# Interface changes in a minibinder against a Sphingomonas methyltransferase

The target was a SAM-dependent methyltransferase from Sphingomonas.

Target sequence: MRHRCAVRIVDADCACGTMLIAAVRYAREIGFTAIEGRGIDGSPMLIGRARAAAARLRDPAIGLSFEVADVIEAMAVEADAPADIVLWHGDRPGDDHPGLRASLAAAGDRIIDGRRPRGTKVLAA

Starting binder: RRRRAEEALRRGENEELSDEELEEFVREQRDEFFSEDPDDEEAEAIDKLFLRLIERILRRFRRQ

Folding the sequences together gives this model.
Amino acid sequence: MRHRCAVRIVDADCACGTMLIAAVRYAREIGFTAIEGRGIDGSPMLIGRARAAAARLRDPAIGLSFEVADVIEAMAVEADAPADIVLWHGDRPGDDHPGLRASLAAAGDRIIDGRRPRGTKVLAA
Amino acid sequence: RRRRAEEALRRGENEELSDEELEEFVREQRDEFFSEDPDDEEAEAIDKLFLRLIERILRRFRRQ
Repeated sequence: MRHRCAVRIVDADCACGTMLIAAVRYAREIGFTAIEGRGIDGSPMLIGRARAAAARLRDPAIGLSFEVADVIEAMAVEADAPADIVLWHGDRPGDDHPGLRASLAAAGDRIIDGRRPRGTKVLAA
Repeated sequence: RRRRAEEALRRGENEELSDEELEEFVREQRDEFFSEDPDDEEAEAIDKLFLRLIERILRRFRRQ
């Protein structure tokens, strides 16, 4: 039986980090020993809160970072060494970026995406 | 409305759903809830469903 011990998760619209932090803690709980999480959001206030929350997590198996960045630019950086999982919540106004789908697909092997139908059917064409 | 949140959580607890089926279900629920201005309970339910999906994907990755 083979068990993978490393995972890298990128949250492309992480907000205050609650979901990404929960995900990496769960990964540790089920036995991963090299866990990397990177959260991206356009709001400096939310990233500040995310960093504060992450500072309480004292586990050498988990590396968390949070960055204020444009999602398209951040995902281009990730494309050089794609993540295992990319999270996209898509639940806030103004998250309609040209080229977003392609950028997310380049950034990770598995995209978990919960987009809302805000009249964005044009993207499906 | 509160009934939607309770039902969504109950349906998302179905262990017989495949990873792909759960992912589709979560996406459908987010689409439906957010098209009508979800309340706090509905938003929380969607977050729990999304986390459940992440947990399943992580368990799948663990087995690789």

All structures and effects on binding were computed from models of the interface, and none was measured.

## Helices 2 and 3 of the binder

In round 1, the predicted affinity conferred by R27→K/D31→M/F61→M about equalled that of the starting design. Binder K27 lost the arginine's hydrogen bond to the backbone of target D113, and M31 lay against target P117 instead of R116. M61 met the same target residues as the phenylalanine (R4, D84 and I85), suggesting that a flexible nonpolar chain could stand in for the ring. The starting design remained the current lead.

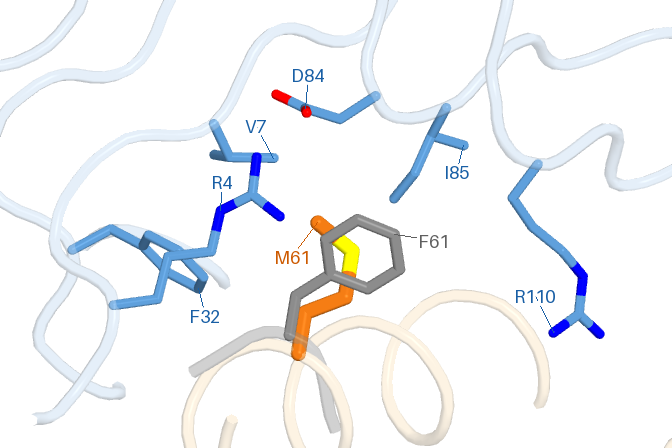
F61→M beside target R4, D84 and I85, with the old side chain gray, the new one orange and target residues blue. The close-ups each come from a single predicted structure, whose polar contacts are dashed; the description keeps to bonds found in a majority of the models.

In round 2, the prediction for R27→E/E55→N/R62→P was far poorer binding, and no reliable placement emerged. Binder R62 had hydrogen-bonded to the target backbone at R4, I30 and G31, and R27 at D113, while E55 had rested on target Y26. Proline cannot donate hydrogen bonds and disrupts helices, making it a plausible, though unisolated, cause.

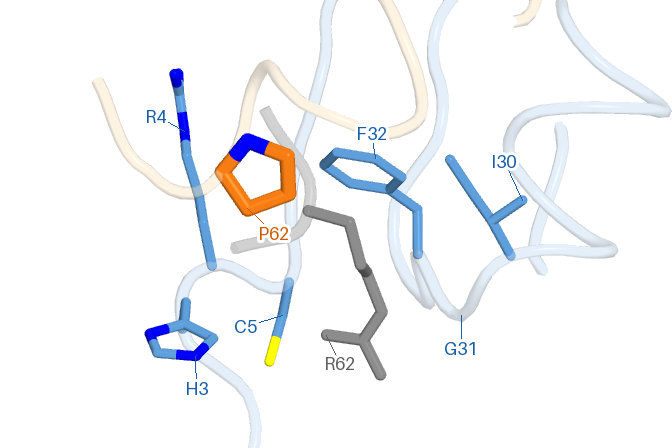
R62→P near target H3, R4, I30, G31 and F32.

Introducing L51→V/E55→M/I57→M in round 3 lowered the predicted affinity. Both methionines kept their predecessors' partners, M55 on target Y26 and M57 on target I85, R110 and I112. The shorter V51 retained target M19 but no longer reached A22. That loss, and valine's weaker preference for helices, may have contributed.

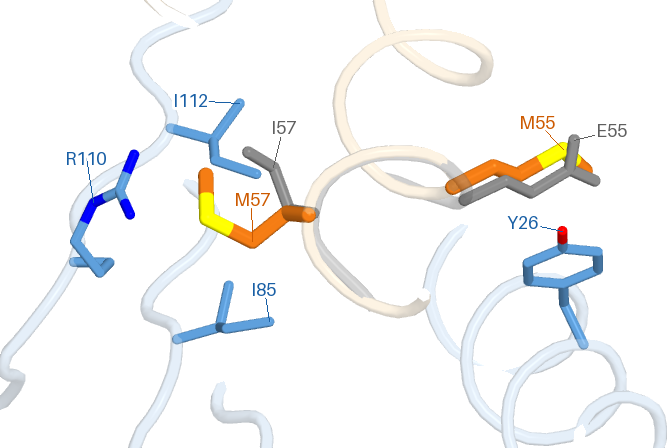
I57→M and E55→M with target Y26, I85, R110 and I112.

When F34→Y/L51→R/R59→P was modelled in round 4, the complex was destabilized. The binder sat differently, and none of the new residues held a lasting contact. Previously, F34 had covered target D91 and R116, L51 had met target M19 and A22, and R59 had hydrogen-bonded to target Y26. Either a charge on a nonpolar patch or a proline in helix 3 could have unseated it.

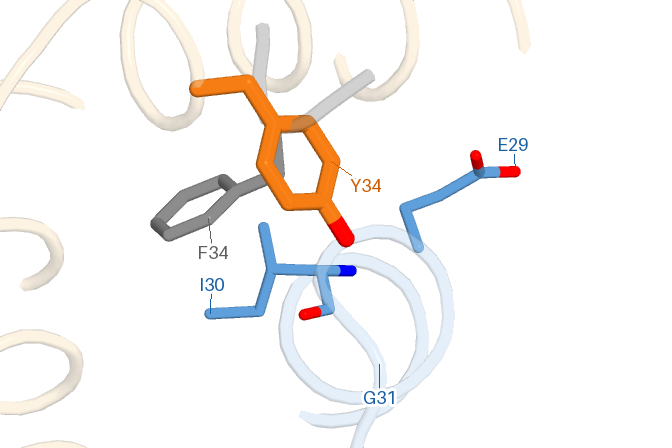
F34→Y with target E29, I30 and G31, the old binder superposed on the new pose.

With R30→Y/E55→Q/R63→G in round 5, predicted binding improved, and this variant became the current lead. Binder Y30 gave up the arginine's hydrogen bond to the backbone of target H89 but lay along target G114 and R115, and binder F34 now reached R115 too. Q55 stayed on target Y26, G63 shed a marginal contact with target R2, and binder R62 lost its main-chain pairing with target R4. An aromatic ring may have suited the arginine-bearing loop better than another positive charge, although the changes were not separated.

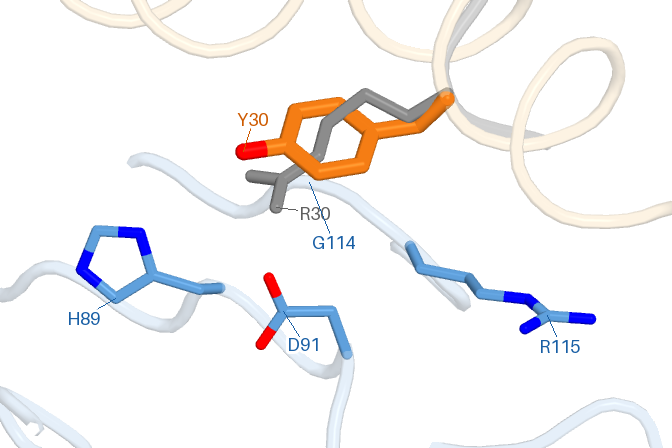
R30→Y with target H89, D91, G114 and R115.

## The target's strands and their polar border

In round 6, E23→D/I54→T/I57→D yielded a binder predicted to grip far less firmly than the current lead. Binder I54 had nestled against target M19, L87 and I112, and I57 against target I85, R110 and I112. In a different pose, T54 only grazed I112, D57 kept I112 and paired with target R118, and D23 lost the salt bridge to target R110. Polar side chains probably could not replace the isoleucines on this hydrophobic surface.

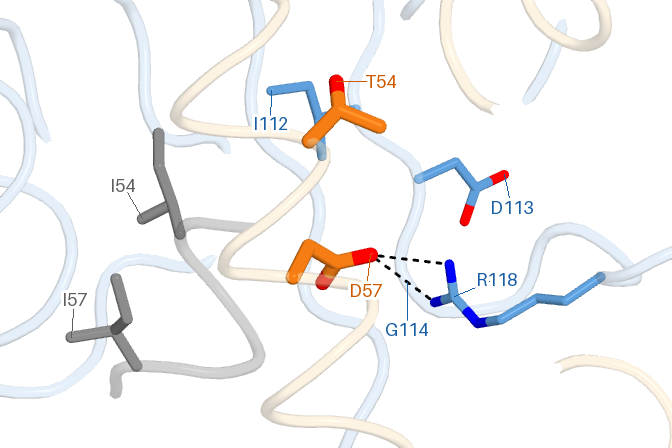
I57→D and I54→T with target I112 and R118, the old binder superposed on the new pose.

The predicted affinity conferred by E23→S/I54→Q in round 7 trailed that of the current lead by a wide margin, and the binding mode was uncertain. Serine lacked the charge to pair with target R110, and glutamine put an amide where isoleucine had met target M19, L87 and I112. Burying that amide without polar partners would likely be costly.

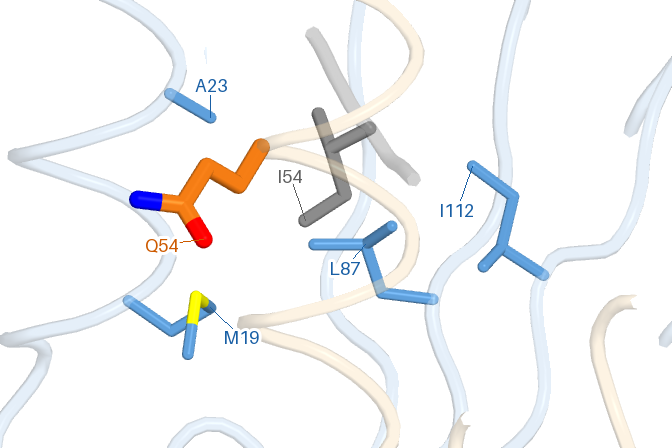
I54→Q with target M19, A23, L87 and I112, the variant superposed on the earlier pose.

For F50→L/L51→R/F61→R in round 8, the computed verdict was much poorer binding, with no dependable pose. Binder F50 had spanned target M19, L87, H89 and I112 through G114, a space that leucine would probably underfill. The arginines added charge where L51 had covered target M19 and A22 and where F61 had covered target V7, D84 and I85, both largely nonpolar sites.

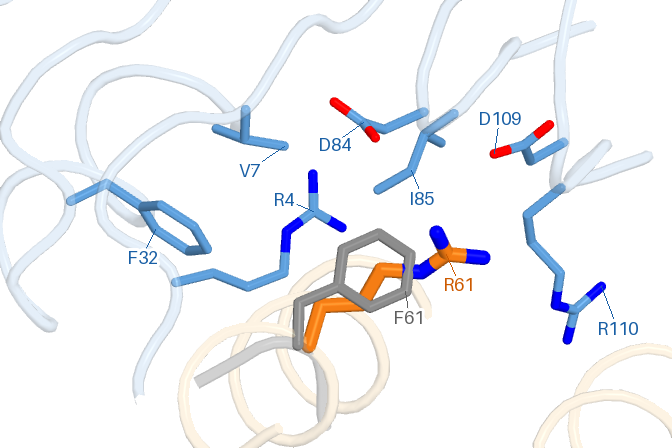
F61→R near target R4, V7, D84, I85 and R110.

Introducing E23→Q/E32→I/F34→L in round 9 raised the predicted affinity, and all three changes were carried forward. Binder E23 had paired with target R110 but also sat near the like-charged D113. Neutral Q23 instead hydrogen-bonded to the side chain and backbone of D113, plausibly turning repulsion into attraction. L34 kept target D91 and R115, and I32 stayed off the interface. Binder E24 and D31 gained salt bridges to target R116 and R115, respectively, and binder R27 settled against R116, so the benefit may have been spread along helix 2.

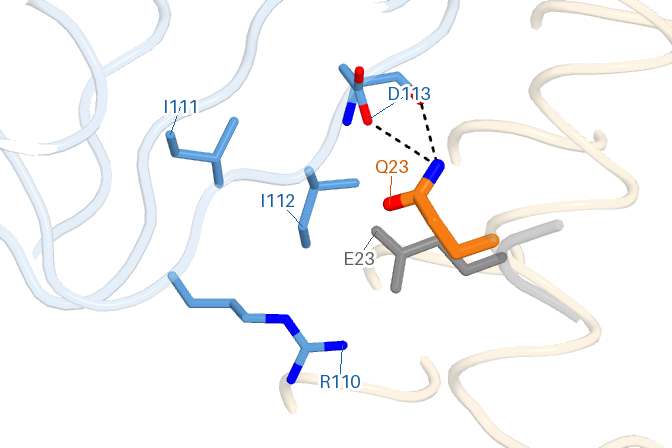
E23→Q with target R110, I111, I112 and D113.

## The target's helix and the loop after D113

When L34→M/Q55→E/L58→I was modelled in round 10, the complex became less stable. Binder M34 kept target D91 but lost R115, while E55 remained on target Y26. I58 left target I85 and picked up I9, A23 and F32, as binder F50 and F61 lost target L87 and V7, respectively. Isoleucine's branching near the backbone may have disturbed the seating of helix 3 despite its new contacts.

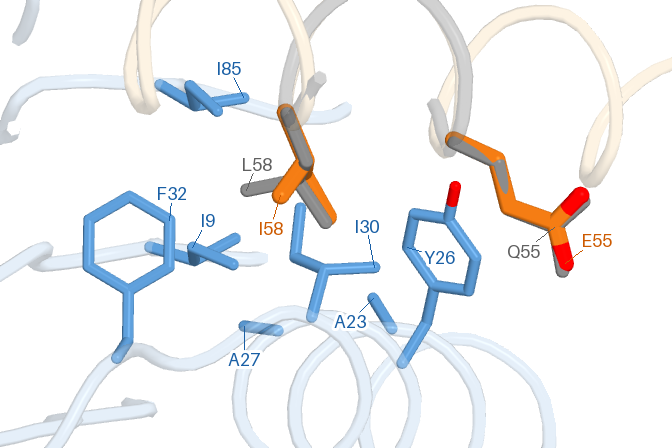
L58→I and Q55→E with target I9, A23, Y26, F32 and I85.

With D19→Q/F50→Y/G63→W in round 11, predicted binding weakened. Binder Q19, like the aspartate, only brushed target R110, and W63 leaned on target M1. Y50 formed hydrogen bonds to the backbone of target W88 and I112 but lost its packing with L87, and binder F61 left target V7. The new bonds perhaps failed to repay the cost of burying a hydroxyl.

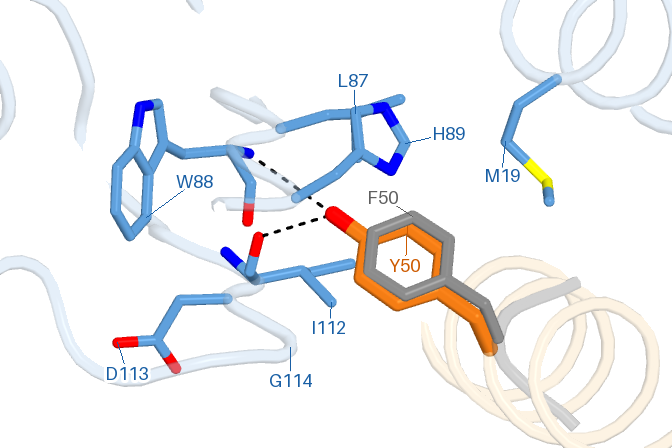
F50→Y with target M19, L87, W88, H89 and I112.

In round 12, E24→F/L53→F/R59→Q gave a binder expected to hold the target much less firmly than the current lead. Binder F53 still touched target I112, and Q59 preserved the hydrogen bond to target Y26. The evident loss was the salt bridge to target R116, which F24 replaced with no lasting contact. The contacts did not fully explain so large a decline.

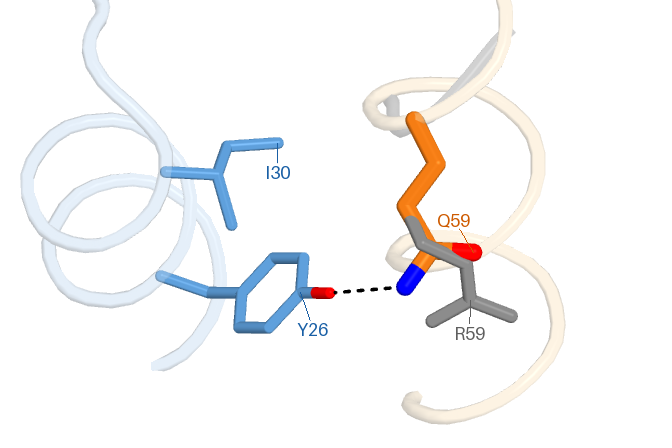
R59→Q with target Y26 and I30.

The computed affinity conferred by E24→Y/R27→Q/L51→V in round 13 fell far below that of the current lead. Binder Y24 merely skimmed target R116, and Q27 traded a salt bridge with target D113 for hydrogen bonds to D113 and R116. The bridge from binder D31 to target R115 also disappeared, while binder V51 and I54 drew back from target M19. Charge pairing and nonpolar packing appeared to suffer together.

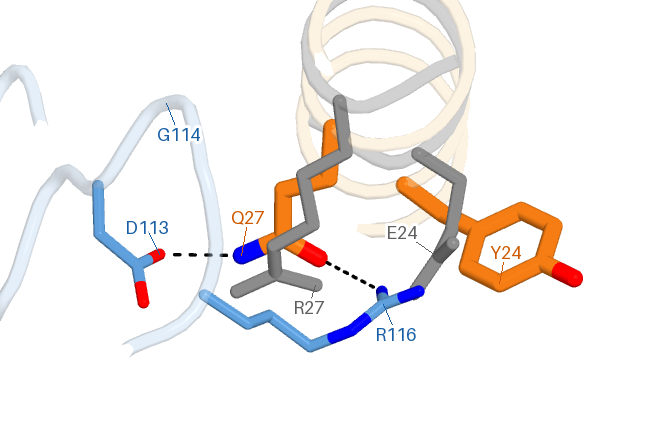
R27→Q and E24→Y with target D113, G114 and R116.

## The hydrophobic centre and its rim

In round 14, the prediction for L34→E/F50→N/I54→F was far poorer binding. Small, polar N50 retained only target I112 from the phenylalanine's broad site, whereas the bulkier F54 extended to target I9, A23 and I85. The binder shifted, with E34 bonding to the backbone of target R118 and G119 and E24 losing its bridge to target R116. A ring at position 54 apparently did not compensate for the one removed at 50.

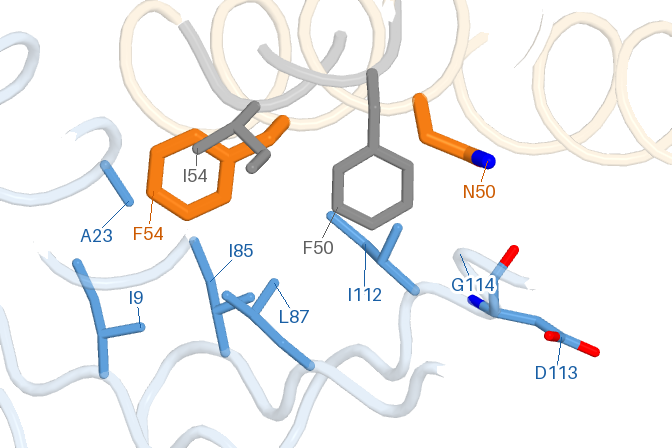
F50→N and I54→F with target I9, A23, I85, L87 and I112.

Introducing Y30→F/L34→M/L58→Y in round 15 sharply lowered the predicted affinity. The binder docked differently: F30 and M34 left the region of target R115 for that of target C5, and Y58 lay by target M19, H89 and G114. Tyrosine may have been too large for the leucine's place among target Y26, A27 and I85, but the rearrangement obscured individual effects.

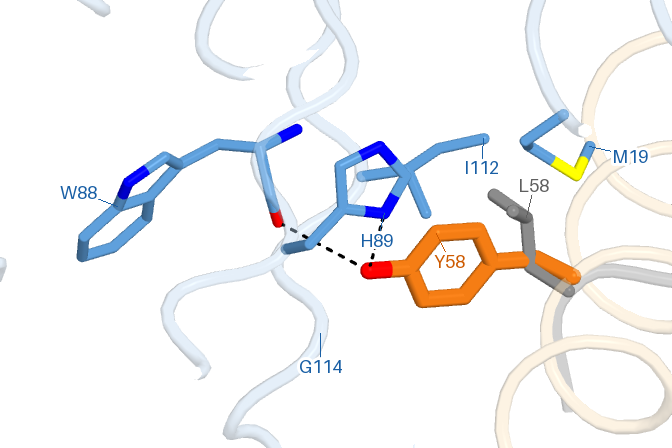
L58→Y with target M19, H89 and G114, the old binder superposed on the new pose.

When Y30→T/F50→S/F61→H was modelled in round 16, the complex was strongly destabilized. Binder T30 lost target R115, S50 kept only a glancing contact with target M19, and H61 lost target R4 and V7. The hydrogen bonds from binder Q23 to target D113 also vanished. Shrinking three aromatic side chains probably left too little surface buried.

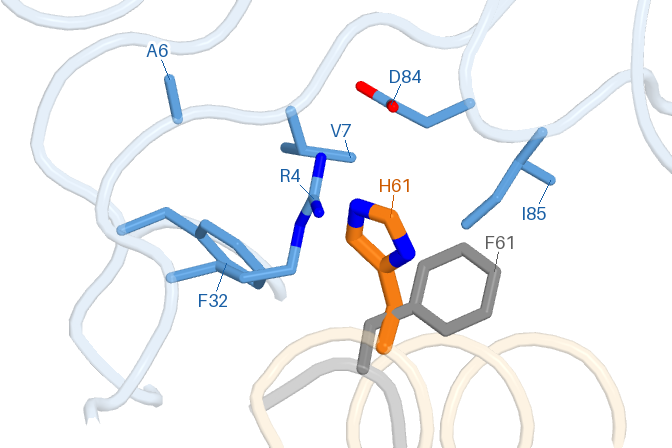
F61→H near target R4, V7, D84 and I85.

With A43→I/F61→Y in round 17, predicted binding improved, making this the current lead. Binder position 43 had no persistent target contact before or after. Y61 stayed against target R4 and D84 while leaving V7 and I85. A hydroxyl-bearing ring might suit that charged rim, but the contacts offered no clear explanation, and an indirect effect of I43 remained possible.

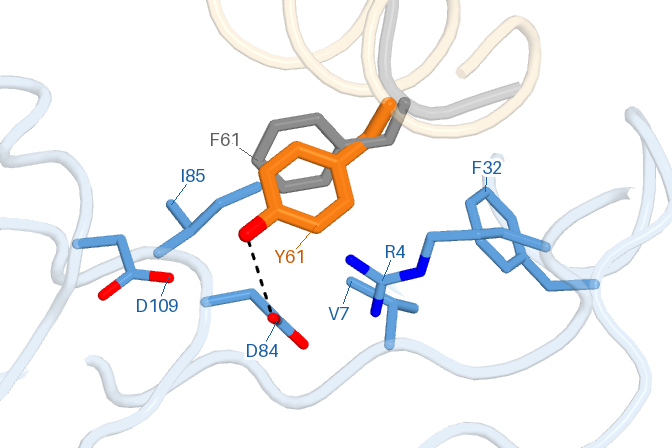
F61→Y near target R4, V7, D84 and I85.

In round 18, F50→W/Q55→A/I57→R produced a binder predicted to grip much more loosely than the current lead. Binder W50 lost target L87 and H89, suggesting that the larger ring fitted poorly. R57 left target I112 and brought a positive charge close to target R110, while A55 still touched target Y26. On helix 2, binder E24 parted from target R116, and L34 from target D91 and R115.

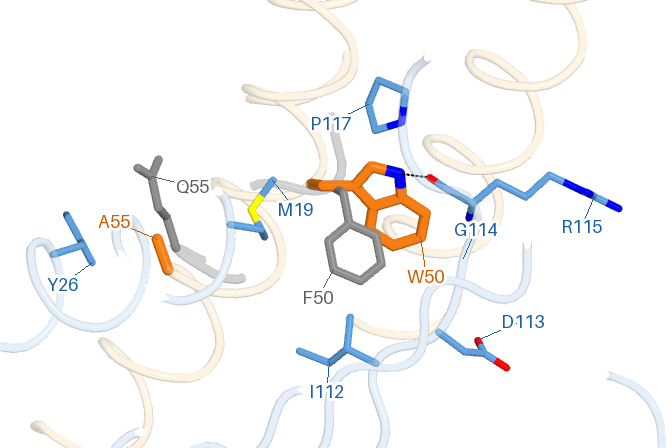
F50→W and Q55→A with target M19, Y26, I112, D113 and G114.

The predicted affinity conferred by Q23→E/Q55→F/I57→Y in round 19 lagged far behind that of the current lead. Binder F55 kept target Y26, and Y57 kept target R110 and I112, but their bulk may have pulled binder I54 off target M19. E23 lost the hydrogen bonds to target D113, consistent with an acid being unwelcome there, and binder E24 lost its bridge to target R116.

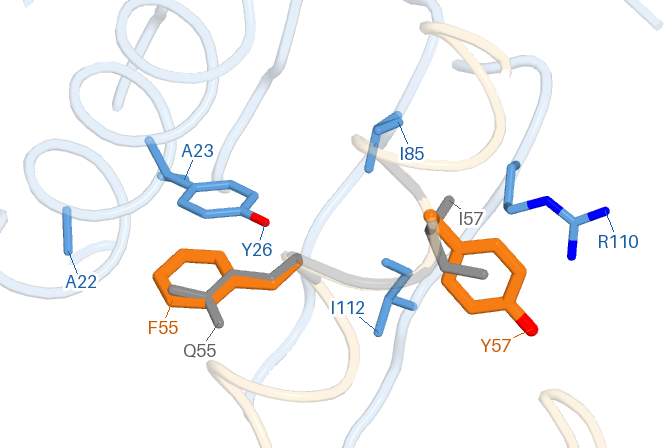
I57→Y and Q55→F with target Y26, I85, R110 and I112.

## The interface as a whole

The best design came from round 17 and was predicted to bind far better than the starting binder. It carried E23→Q/R30→Y/E32→I/F34→L/A43→I/E55→Q/F61→Y/R63→G.

Final binder: RRRRAEEALRRGENEELSDEELQEFVREQYDIFLSEDPDDEEIEAIDKLFLRLIQRILRRYRGQ

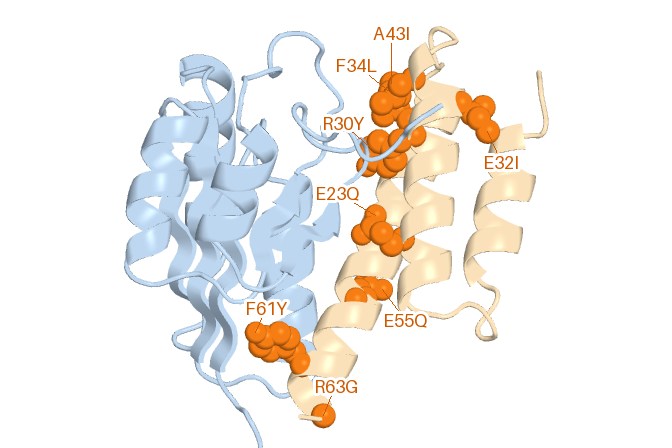
The final complex, with the target pale blue, the binder pale orange and side chains differing from the start as orange spheres.

Because changes came in groups, preferences at single positions were inferred. On binder helix 3, the predictions favored a closely fitted nonpolar face: F50, L51, I54, I57 and L58 over the target's helix (M19, A22, Y26) and strands (I85, L87, I112). At the rim they favored binder Y61 beside target R4 and D84, with binder R59 bonded to target Y26 and R62 to the target backbone.

On binder helix 2, they favored a neutral amide at 23 and arginine at 27 facing target D113, acids at 24 and 31 facing target R116 and R115, and Y30 and L34 lying against target R115.

The predictions disfavored variants with proline in helix 3, polar or charged residues on its nonpolar face, a shortened side chain at 51, or no acid at 24. Added bulk did not help in the centre, and every variant that replaced binder F50, whether with something smaller, larger or more polar, was predicted to bind less well.